Shaping a nanobody against dienelactone hydrolase

A loop tryptophan, ringed by binder side chains, marked the site where a nanobody was modelled against dienelactone hydrolase from Anaerolineales. All structures and binding effects described here were computed, and would need to be confirmed by experiment.

Target sequence: MRRSNSENTVKEKRMKIQTDAYEAAAYLALPNSQPAPGVLVLHPWWGLNEDIKGVCDRLAEAGFVALAPDLYDGRITTTIEEAEKYSELMDEDAAAALTKAAADALLAHEGCRGNQIGVIGFSLGASFAVGIAHDQPDAVSAVVLFYGLGWAEQTKTQASYLGHFAENDPYEDDEYREHFEQKLKENGRPATFHIYPGAGHWFFEPSRPDAYDPAAAERAWERTLVFLKQTLG

Starting nanobody: DVQLVESGGGLVQAGGSLRLSCAASGFTISTATMYWGRQAPGKGREWVSGIDYRYGLTYYADSVKGRFTISRDNAKNTLYLQMNNLKPEDTALYYCARLKLGRFLLAYWGQGTQVTVSS

The predicted pose of the binder on its target:
């Protein structure tokens, strides 16, 4: 006879997200205490892999309802060649629609507190995080970007922004990042973009051993949790 | 095969105008975020302007805002850069690029078209 193990267990759930065009899988992680603030997690170029599911589990352990939609229809890769193929095959409008449907599903979930959520986007997923904050400005109050940006008008968003960017990043443009941050501030949005010295693209992701930077990743995660608690909390 | 072919460059006097074209093949231009960059001799690459895939929203570097206009013609699968009130510091090789999924990935570039602005 025993009881207490359940209060430390992060609950895991597969769920399905319905769009007008199709049904998609998603990963749901629930905190022990509910209702709790919701966080949408948008995966990188590699798909909804164990790194991203791990992010959801860590958010749930920190007291958030975490939902990650599968933008790749179940595909996962570790090679640049396959990732390029999957991104070329992606219908970007359908992926944006799925992102919206996932945000709506998270907001409607009985474990999710309130009418606003945070969004974390990694690389590819950062573009969709910027997009959803533009498209649903009343629903998205916090955006966290990992080594990625999007192209959206900054006058509509109501979100506070936190960014984690690599110093050595061939996939991003420093001048555009500075412009994006400045535009957020000019429009009255709190925004803080951190540059991690010595880090490259994908520095947060353990499944990328040539890029993974444990010290930068730990610092970025600490900053992310503080930010989400302050903005959603 | 993705190809981007720039044209419309040339020699122009300060204060003049040029319209650059970027003909795309191998993909549909309306499904991608597109941008113009430039590189002057002996200098690094400079971001100039972009247009996003979903809303057609346009963005400009501060150095060109109000003088340059990015646009696209989806029927011709072509990106444009209208450059007005040109200055000698606008002298550069201008090239277009496709940003995969809104990202500054350098996988698909044009060869560039030279713009030279004389005093």
């Amino acid at each position: 006879m025993r009881r207490s193990n359940s209060e430390n267990t992060v609950k895991e759930k597969r769920m399905k997200i319905q769009t007008d065009a199709y049904e998609a899988a998603a990963y749901l992680a629930l905190p022990n205490s509910q209702p709790a603030p919701g966080v949408l997690v948008l995966h990188p170029w590699w798909g909804l892999n164990e790194d991203i599911k791990g992010v959801c589990d860590r958010l749930a352990e920190a007291g958030f309802v975490a939902l990650a939609p599968d933008l790749y229809d179940g595909r996962i890769t570790t090679t640049i060649e396959e990732a390029e193929k999957y991104s070329e095959l992606m219908d970007e409008d359908a992926a944006a629609a799925l992102t919206k449907a996932a945000a709506d599903a998270l907001l409607a979930h009985e474990g999710c507190r309130g009418n606003q959520i945070g969004v974390i986007g990694f690389s590819l997923g950062a573009s969709f995080a910027v997009g959803i904050a533009h498209d649903q400005p009343d629903a998205v109050s916090a955006v966290v970007l990992f080594y990625g940006l999007g192209w959206a008008e900054q006058t509509k968003t109501q979100a506070s922004y936190l960014g984690h960017f690599a110093e050595n990043d061939p996939y991003e443009d420093d001048e555009y990042r500075e412009h994006f941050e400045q535009k957020l501030k000019e429009n009255g949005r709190p925004a803080t973009f951190h540059i991690y010295p010595g880090a490259g693209h994908w520095f947060f992701e353990p499944s990328r051993p040539d890029a993974y930077d444990p010290a930068a990743a730990e610092r970025a995660w600490e900053r992310t949790l503080v930010f989400l608690k302050q903005t959603l909390g | 095969d993705v190809q981007l072919v720039e044209s419309g460059g040339g020699l122009v006097q300060a204060g003049g105008s040029l319209r650059l074209s970027c003909a795309a093949s191998g993909f549909t231009i309306s499904t991608a975020t597109m941008y113009w960059g430039r590189q002057a001799p002996g200098k690094g690459r400079e971001w100039v302007s972009g247009i996003d895939y979903r809303y057609g929203l346009t963005y400009y570097a501060d150095s060109v805002k109000g003088r340059f206009t990015i646009s696209r013609d989806n029927a011709k699968n072509t990106l444009y850069l209208q450059m007005n009130n040109l200055k000698p510091e606008d002298t550069a090789l201008y090239y277009c690029a496709r940003l995969k999924l809104g990202r500054f990935l350098l996988a698909y570039w044009g060869q560039g078209t030279q713009v030279t602005v004389s005093s």

Residues were numbered sequentially along each chain, without an antibody numbering scheme. The tryptophan, target W151, touched nanobody residues T33, W47, D52, Y59 and L99. Nearby, the nanobody's third binding loop, CDR3, ran across acidic, polar and hydrophobic parts of the target. Each variant was made from the best design so far, the incumbent, and compared with it.

The variant G50->R/Y59->R came out far behind the starting design in the prediction. In CDR2, G50 had grazed target W151, while Y59 had lain against target W151 and A152 and hydrogen-bonded to the backbone of A152 and E153. Two long, charged side chains may have crowded this patch, but the variant could not be placed reliably enough to tell.

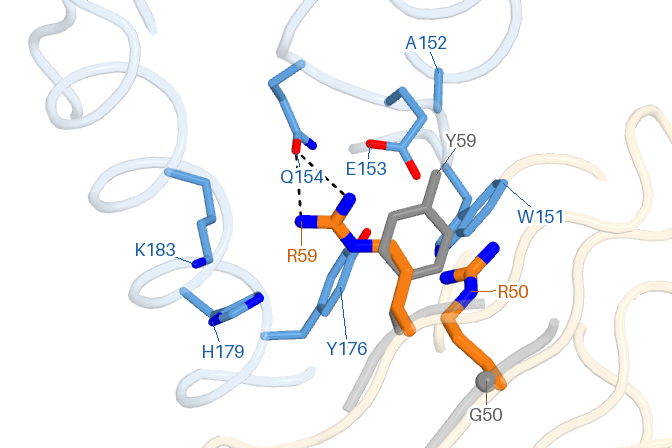
G50->R/Y59->R near target W151, A152 and E153, with old side chains in gray, new ones in orange and target residues in blue. The close-ups each come from a single predicted structure, whose polar contacts are dashed; the text goes by what most predictions agree on, which may be fewer bonds.

R54->K/L101->F finished far ahead and became the incumbent. In CDR2, lysine preserved the salt bridge to target D135. In CDR3, phenylalanine kept leucine's contacts with target M90, E92 and L124 and exchanged S87 for F128. The larger ring plausibly filled this mostly hydrophobic patch better, although the pair alone could not assign the credit.

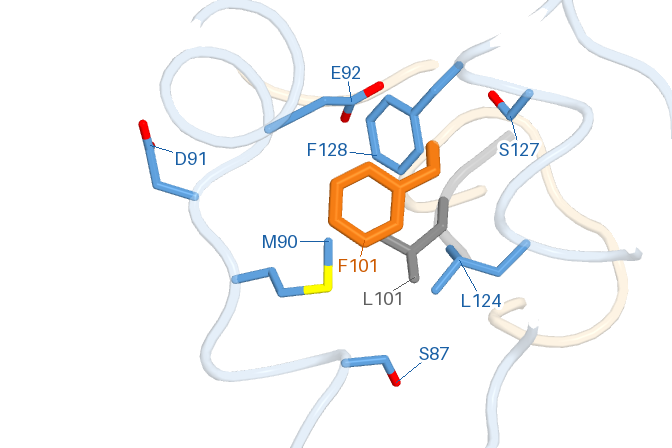
L101->F among target M90, E92, L124 and F128.

With T33->F, in CDR1, the prediction put the variant ahead, and the replacement was kept. Both side chains touched target W151, but an aromatic ring probably offered the indole more surface than threonine had. The gain came despite lost contacts elsewhere, including the salt bridge from binder K54 to target D135.

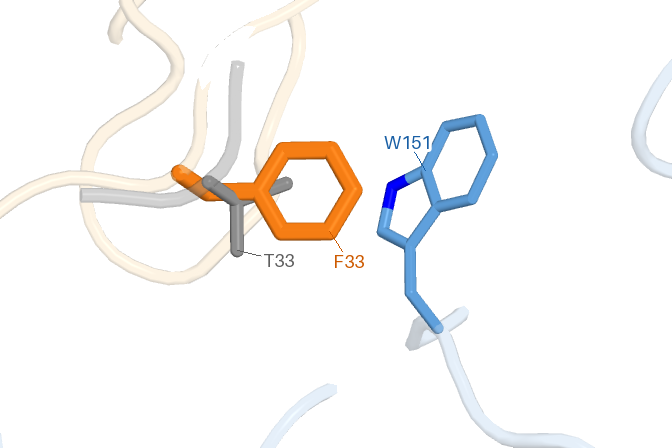
T33->F beside target W151.

L57->A/R103->N came out ahead and took over as incumbent. In CDR2, alanine touched target E153, where leucine had no longer held a stable contact. In CDR3, arginine had reached target S127, L149 and E172, whereas asparagine hydrogen-bonded to S127 and the backbone of S123. A compact polar group may have suited these serines well enough to offset the lost salt bridge to E172, though either replacement could have supplied the gain.

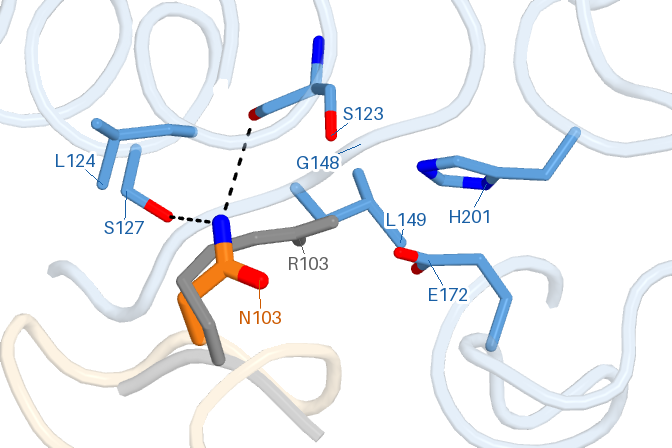
R103->N near target S123, S127, L149 and E172.

The CDR3 pair K100->R/F101->N fell far behind. Arginine retained the salt bridge to target E88 and added one to E92. Asparagine gained a hydrogen bond to target S127 but lost the ring's contacts with M90 and L124, while binder N103 lost its own bond to that serine. The new polar contacts apparently could not repay the lost hydrophobic packing.

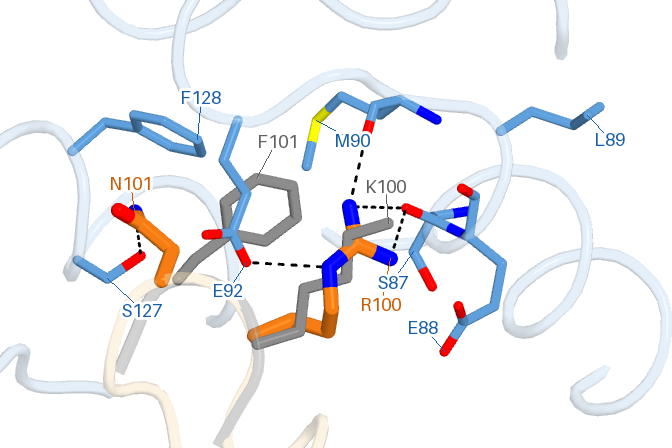
K100->R/F101->N near target E88, M90, E92 and S127.

F33->T/N103->L ran about level with the incumbent, which stayed in place. Threonine still touched target W151, and leucine traded asparagine's hydrogen bonds for packing against target L124 and S127. Since phenylalanine had earlier beaten threonine at binder position 33, leucine may have made up a loss there, suggesting that position 103 did not strictly need hydrogen bonds.

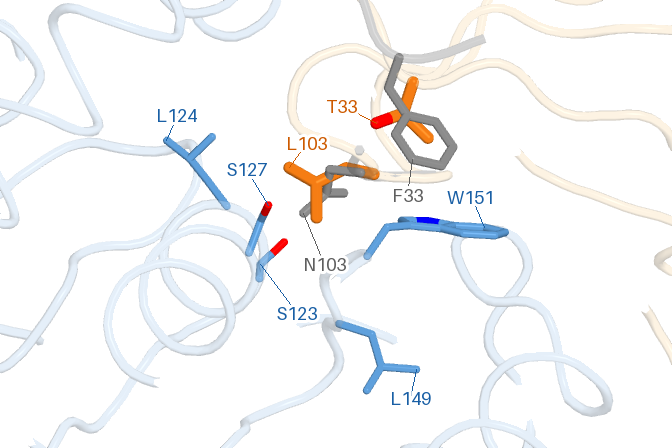
F33->T/N103->L with target W151, S123, L124 and S127.

For Y55->N/L105->E, the predicted result was a step behind. In CDR2, asparagine gave up tyrosine's contact with target H134 and its hydrogen bond to D135. In CDR3, leucine had nestled among target W45, Y171 and W202, and glutamate formed hydrogen bonds to S123, H201, W202 and the L124 backbone. Burying a charge among aromatic rings may have cost more than those bonds returned, but the missing tyrosine could also have been responsible.

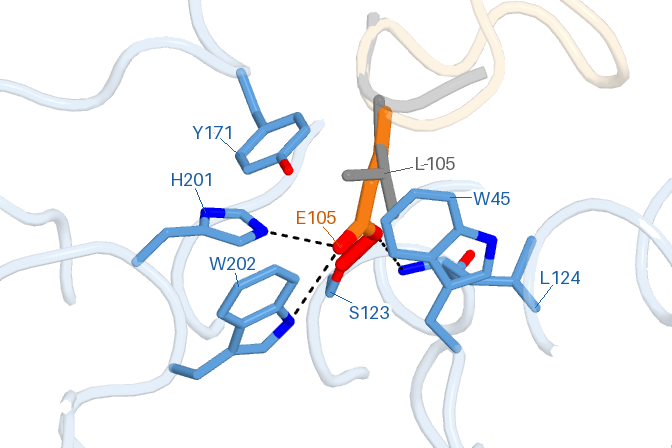
L105->E among target W45, S123, Y171, H201 and W202.

Y59->W/R98->Y trailed the incumbent by a wide margin. Tryptophan at binder position 59 met target Y176 and H179 instead of W151 and A152, and tyrosine in CDR3 lost arginine's salt bridge to target E88. The binder's framework residue W47 also left target W151, suggesting that the whole nanobody had shifted.

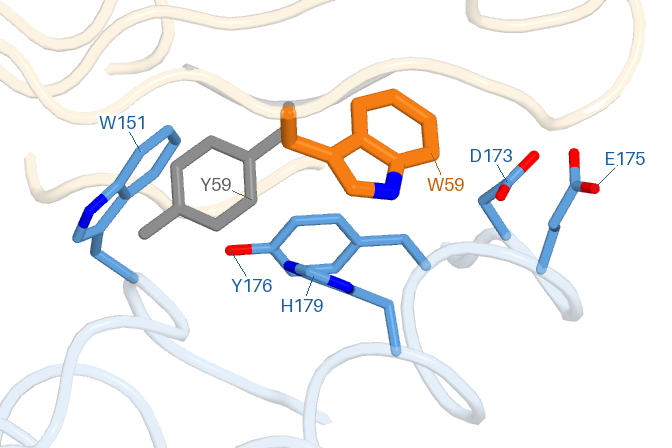
Y59->W near target W151, Y176 and H179, with the old binder laid onto the new pose.

R98->Y on its own also came out far behind. The salt bridge to target E88 vanished, tyrosine found no lasting partner, and binder W47 again lost its contact with target W151 and its backbone bond to D173. This replacement was therefore sufficient for a large loss, perhaps because the charge pair helped to orient the nanobody.

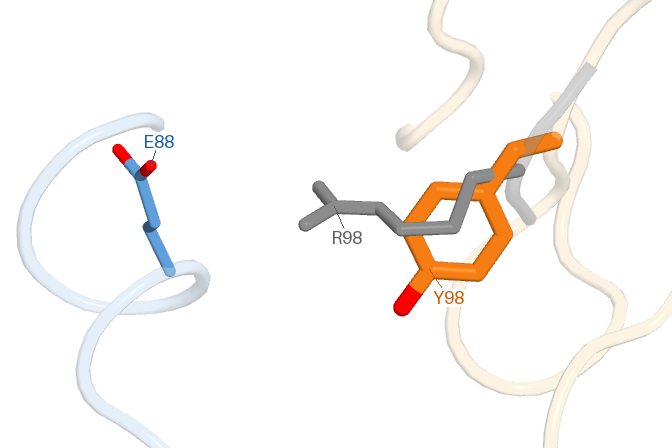
R98->Y beside target E88.

The prediction placed L99->D/F101->L far behind. Aspartate only brushed target W151, against which leucine had packed, and the smaller side chain at binder position 101 no longer held target M90 or F128. Both CDR3 replacements removed hydrophobic surface, a likely cause of the loss, although their shares were unresolved.

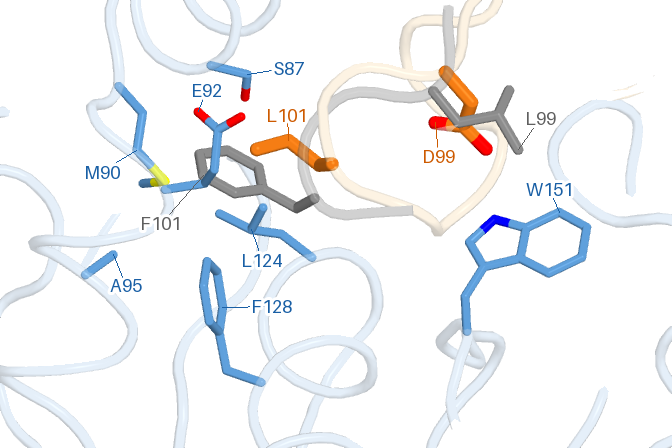
L99->D/F101->L with target W151, M90, L124 and F128.

F101->N, taken alone, landed far behind. Asparagine kept the backbone hydrogen bond to target E92, touched F128 and bonded to S127, but no longer packed against M90, E92 or L124. This isolated the value of the phenylalanine: the patch appeared to reward a broad nonpolar side chain more than an extra hydrogen bond.

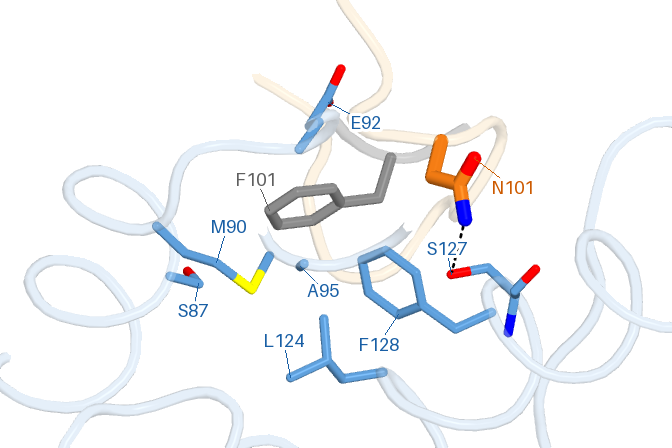
F101->N among target M90, E92, L124, S127 and F128.

Y35->F/F104->W came out far behind in the prediction. The original residues, in CDR1 and CDR3 respectively, had both rested on target W151, and neither replacement did. Tryptophan kept target D173 but lost Y176, and the backbone hydrogen bond from binder G102 to target W151 disappeared. Even exchanges between aromatic residues seemed able to upset this close fit.

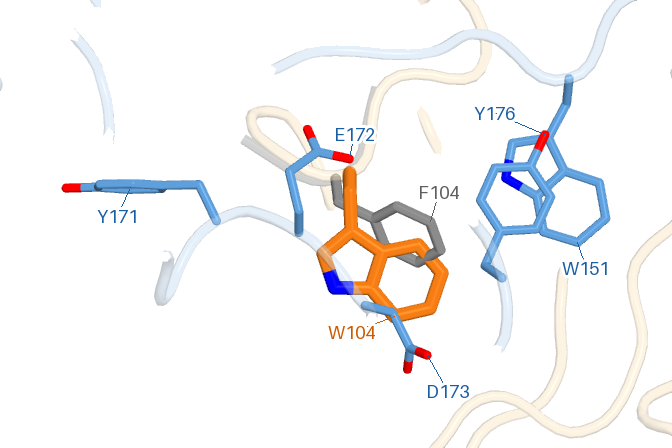
F104->W near target W151, D173 and Y176.

T31->A left the prediction essentially unchanged and was not carried forward. Threonine and alanine alike only grazed target E92, consistent with a CDR1 position at the rim of the interface.

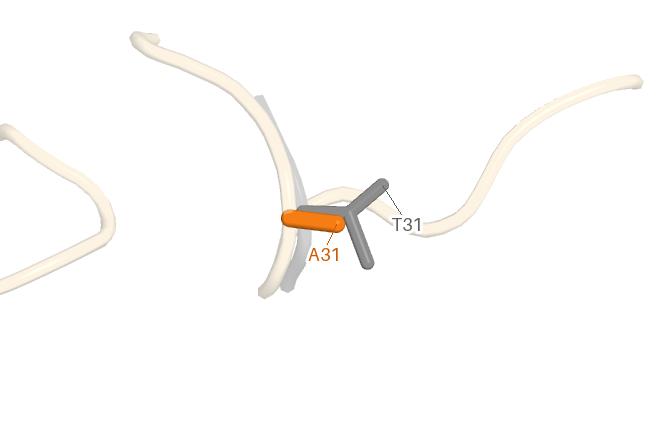
T31->A, with no target residue close enough to be drawn.

With F33->W/Y55->I, the design dropped far behind. Tryptophan still packed against target W151, but isoleucine kept neither tyrosine's contact with target H134 nor its hydrogen bond to D135. Removing binder Y55 had again accompanied a loss, though the larger ring at position 33 might also have fitted poorly.

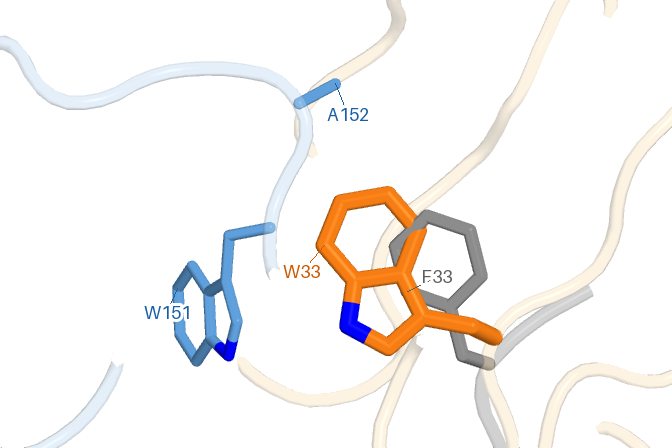
F33->W beside target W151 and A152.

K54->Y/N103->Y ended up far behind the incumbent. Lysine had only skimmed target D93, A96 and D135, and its replacement made no stable contact, while neighboring binder Y55 lost its bond to target D135. Tyrosine at position 103 packed against target S123 and L124 and hydrogen-bonded to both and to H201, gains that did not explain the setback.

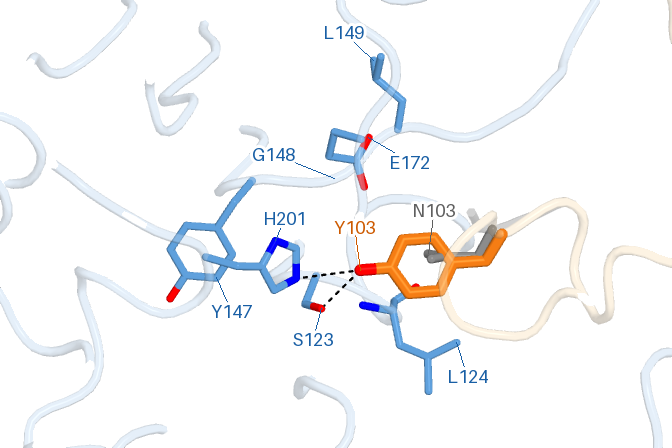
N103->Y in the double variant, near target S123, L124 and H201.

N103->Y by itself came out behind, though by less than the pair. Tyrosine made the same new contacts in place of asparagine's bonds to target S127 and the S123 backbone, and its bulk may have strained a space that accepted asparagine or leucine. Binder Y55 kept its bond to target D135 this time, suggesting that K54->Y had deepened the earlier loss by disturbing its neighbor.

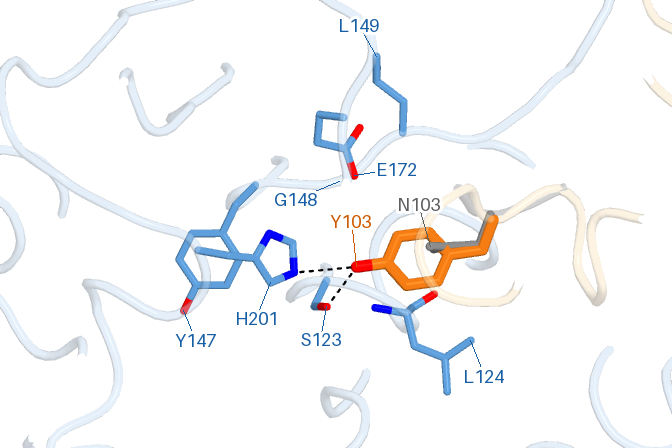
N103->Y alone, near target S123, L124 and H201.

F33->T/L99->I lagged far behind. Both original side chains had packed against target W151, whereas threonine scarcely reached it and isoleucine held no contact. Binder Y35, W47 and G102 lost their hold on it too. Because threonine had been tolerated in other designs, suspicion fell on isoleucine, which branches closer to the backbone than leucine, but it was never tested alone.

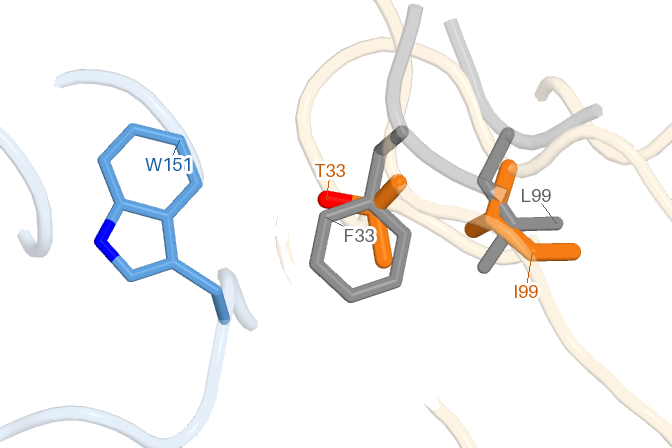
F33->T/L99->I around target W151.

The best design overall carried T33->F/R54->K/L57->A/L101->F/R103->N. It came out far ahead of the start in the prediction, with a confidently modelled interface.

Final nanobody: DVQLVESGGGLVQAGGSLRLSCAASGFTISTAFMYWGRQAPGKGREWVSGIDYKYGATYYADSVKGRFTISRDNAKNTLYLQMNNLKPEDTALYYCARLKFGNFLLAYWGQGTQVTVSS

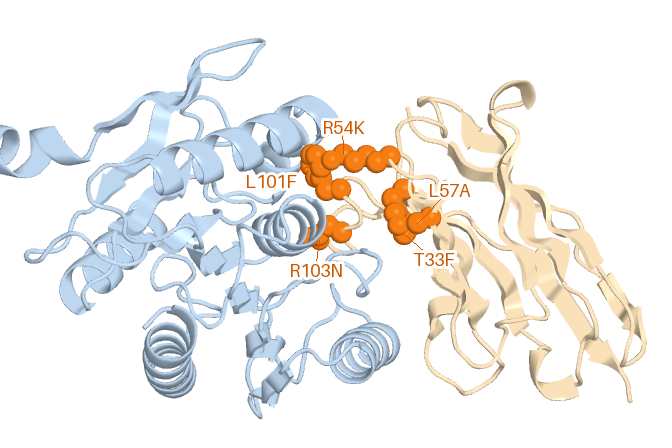
The final complex, with the target in pale blue, the binder in pale orange and side chains that differ from the start as orange spheres.

The predictions favored a binder that enclosed target W151 in closely fitted aromatic and aliphatic side chains, here F33, Y35, W47, Y59, L99 and F104. They also favored phenylalanine at binder position 101, against target M90, L124 and F128, and arginine at 98, paired with target E88 alongside binder K100. Single replacements supported the choices at 33, 98 and 101 most directly. Binder position 103 appeared to suit a compact side chain near target S123 and S127. Evidence from paired replacements alone favored keeping binder Y55 against target H134 and D135, and binder L105 among target W45, Y171 and W202.

The changes to avoid, by these predictions, were adding charge or altering well-fitted shapes around target W151, making binder position 101 small and polar, removing the positive charge at 98, and placing a bulky ring at 103. Extra hydrogen bonds did not rescue variants that gave up hydrophobic packing.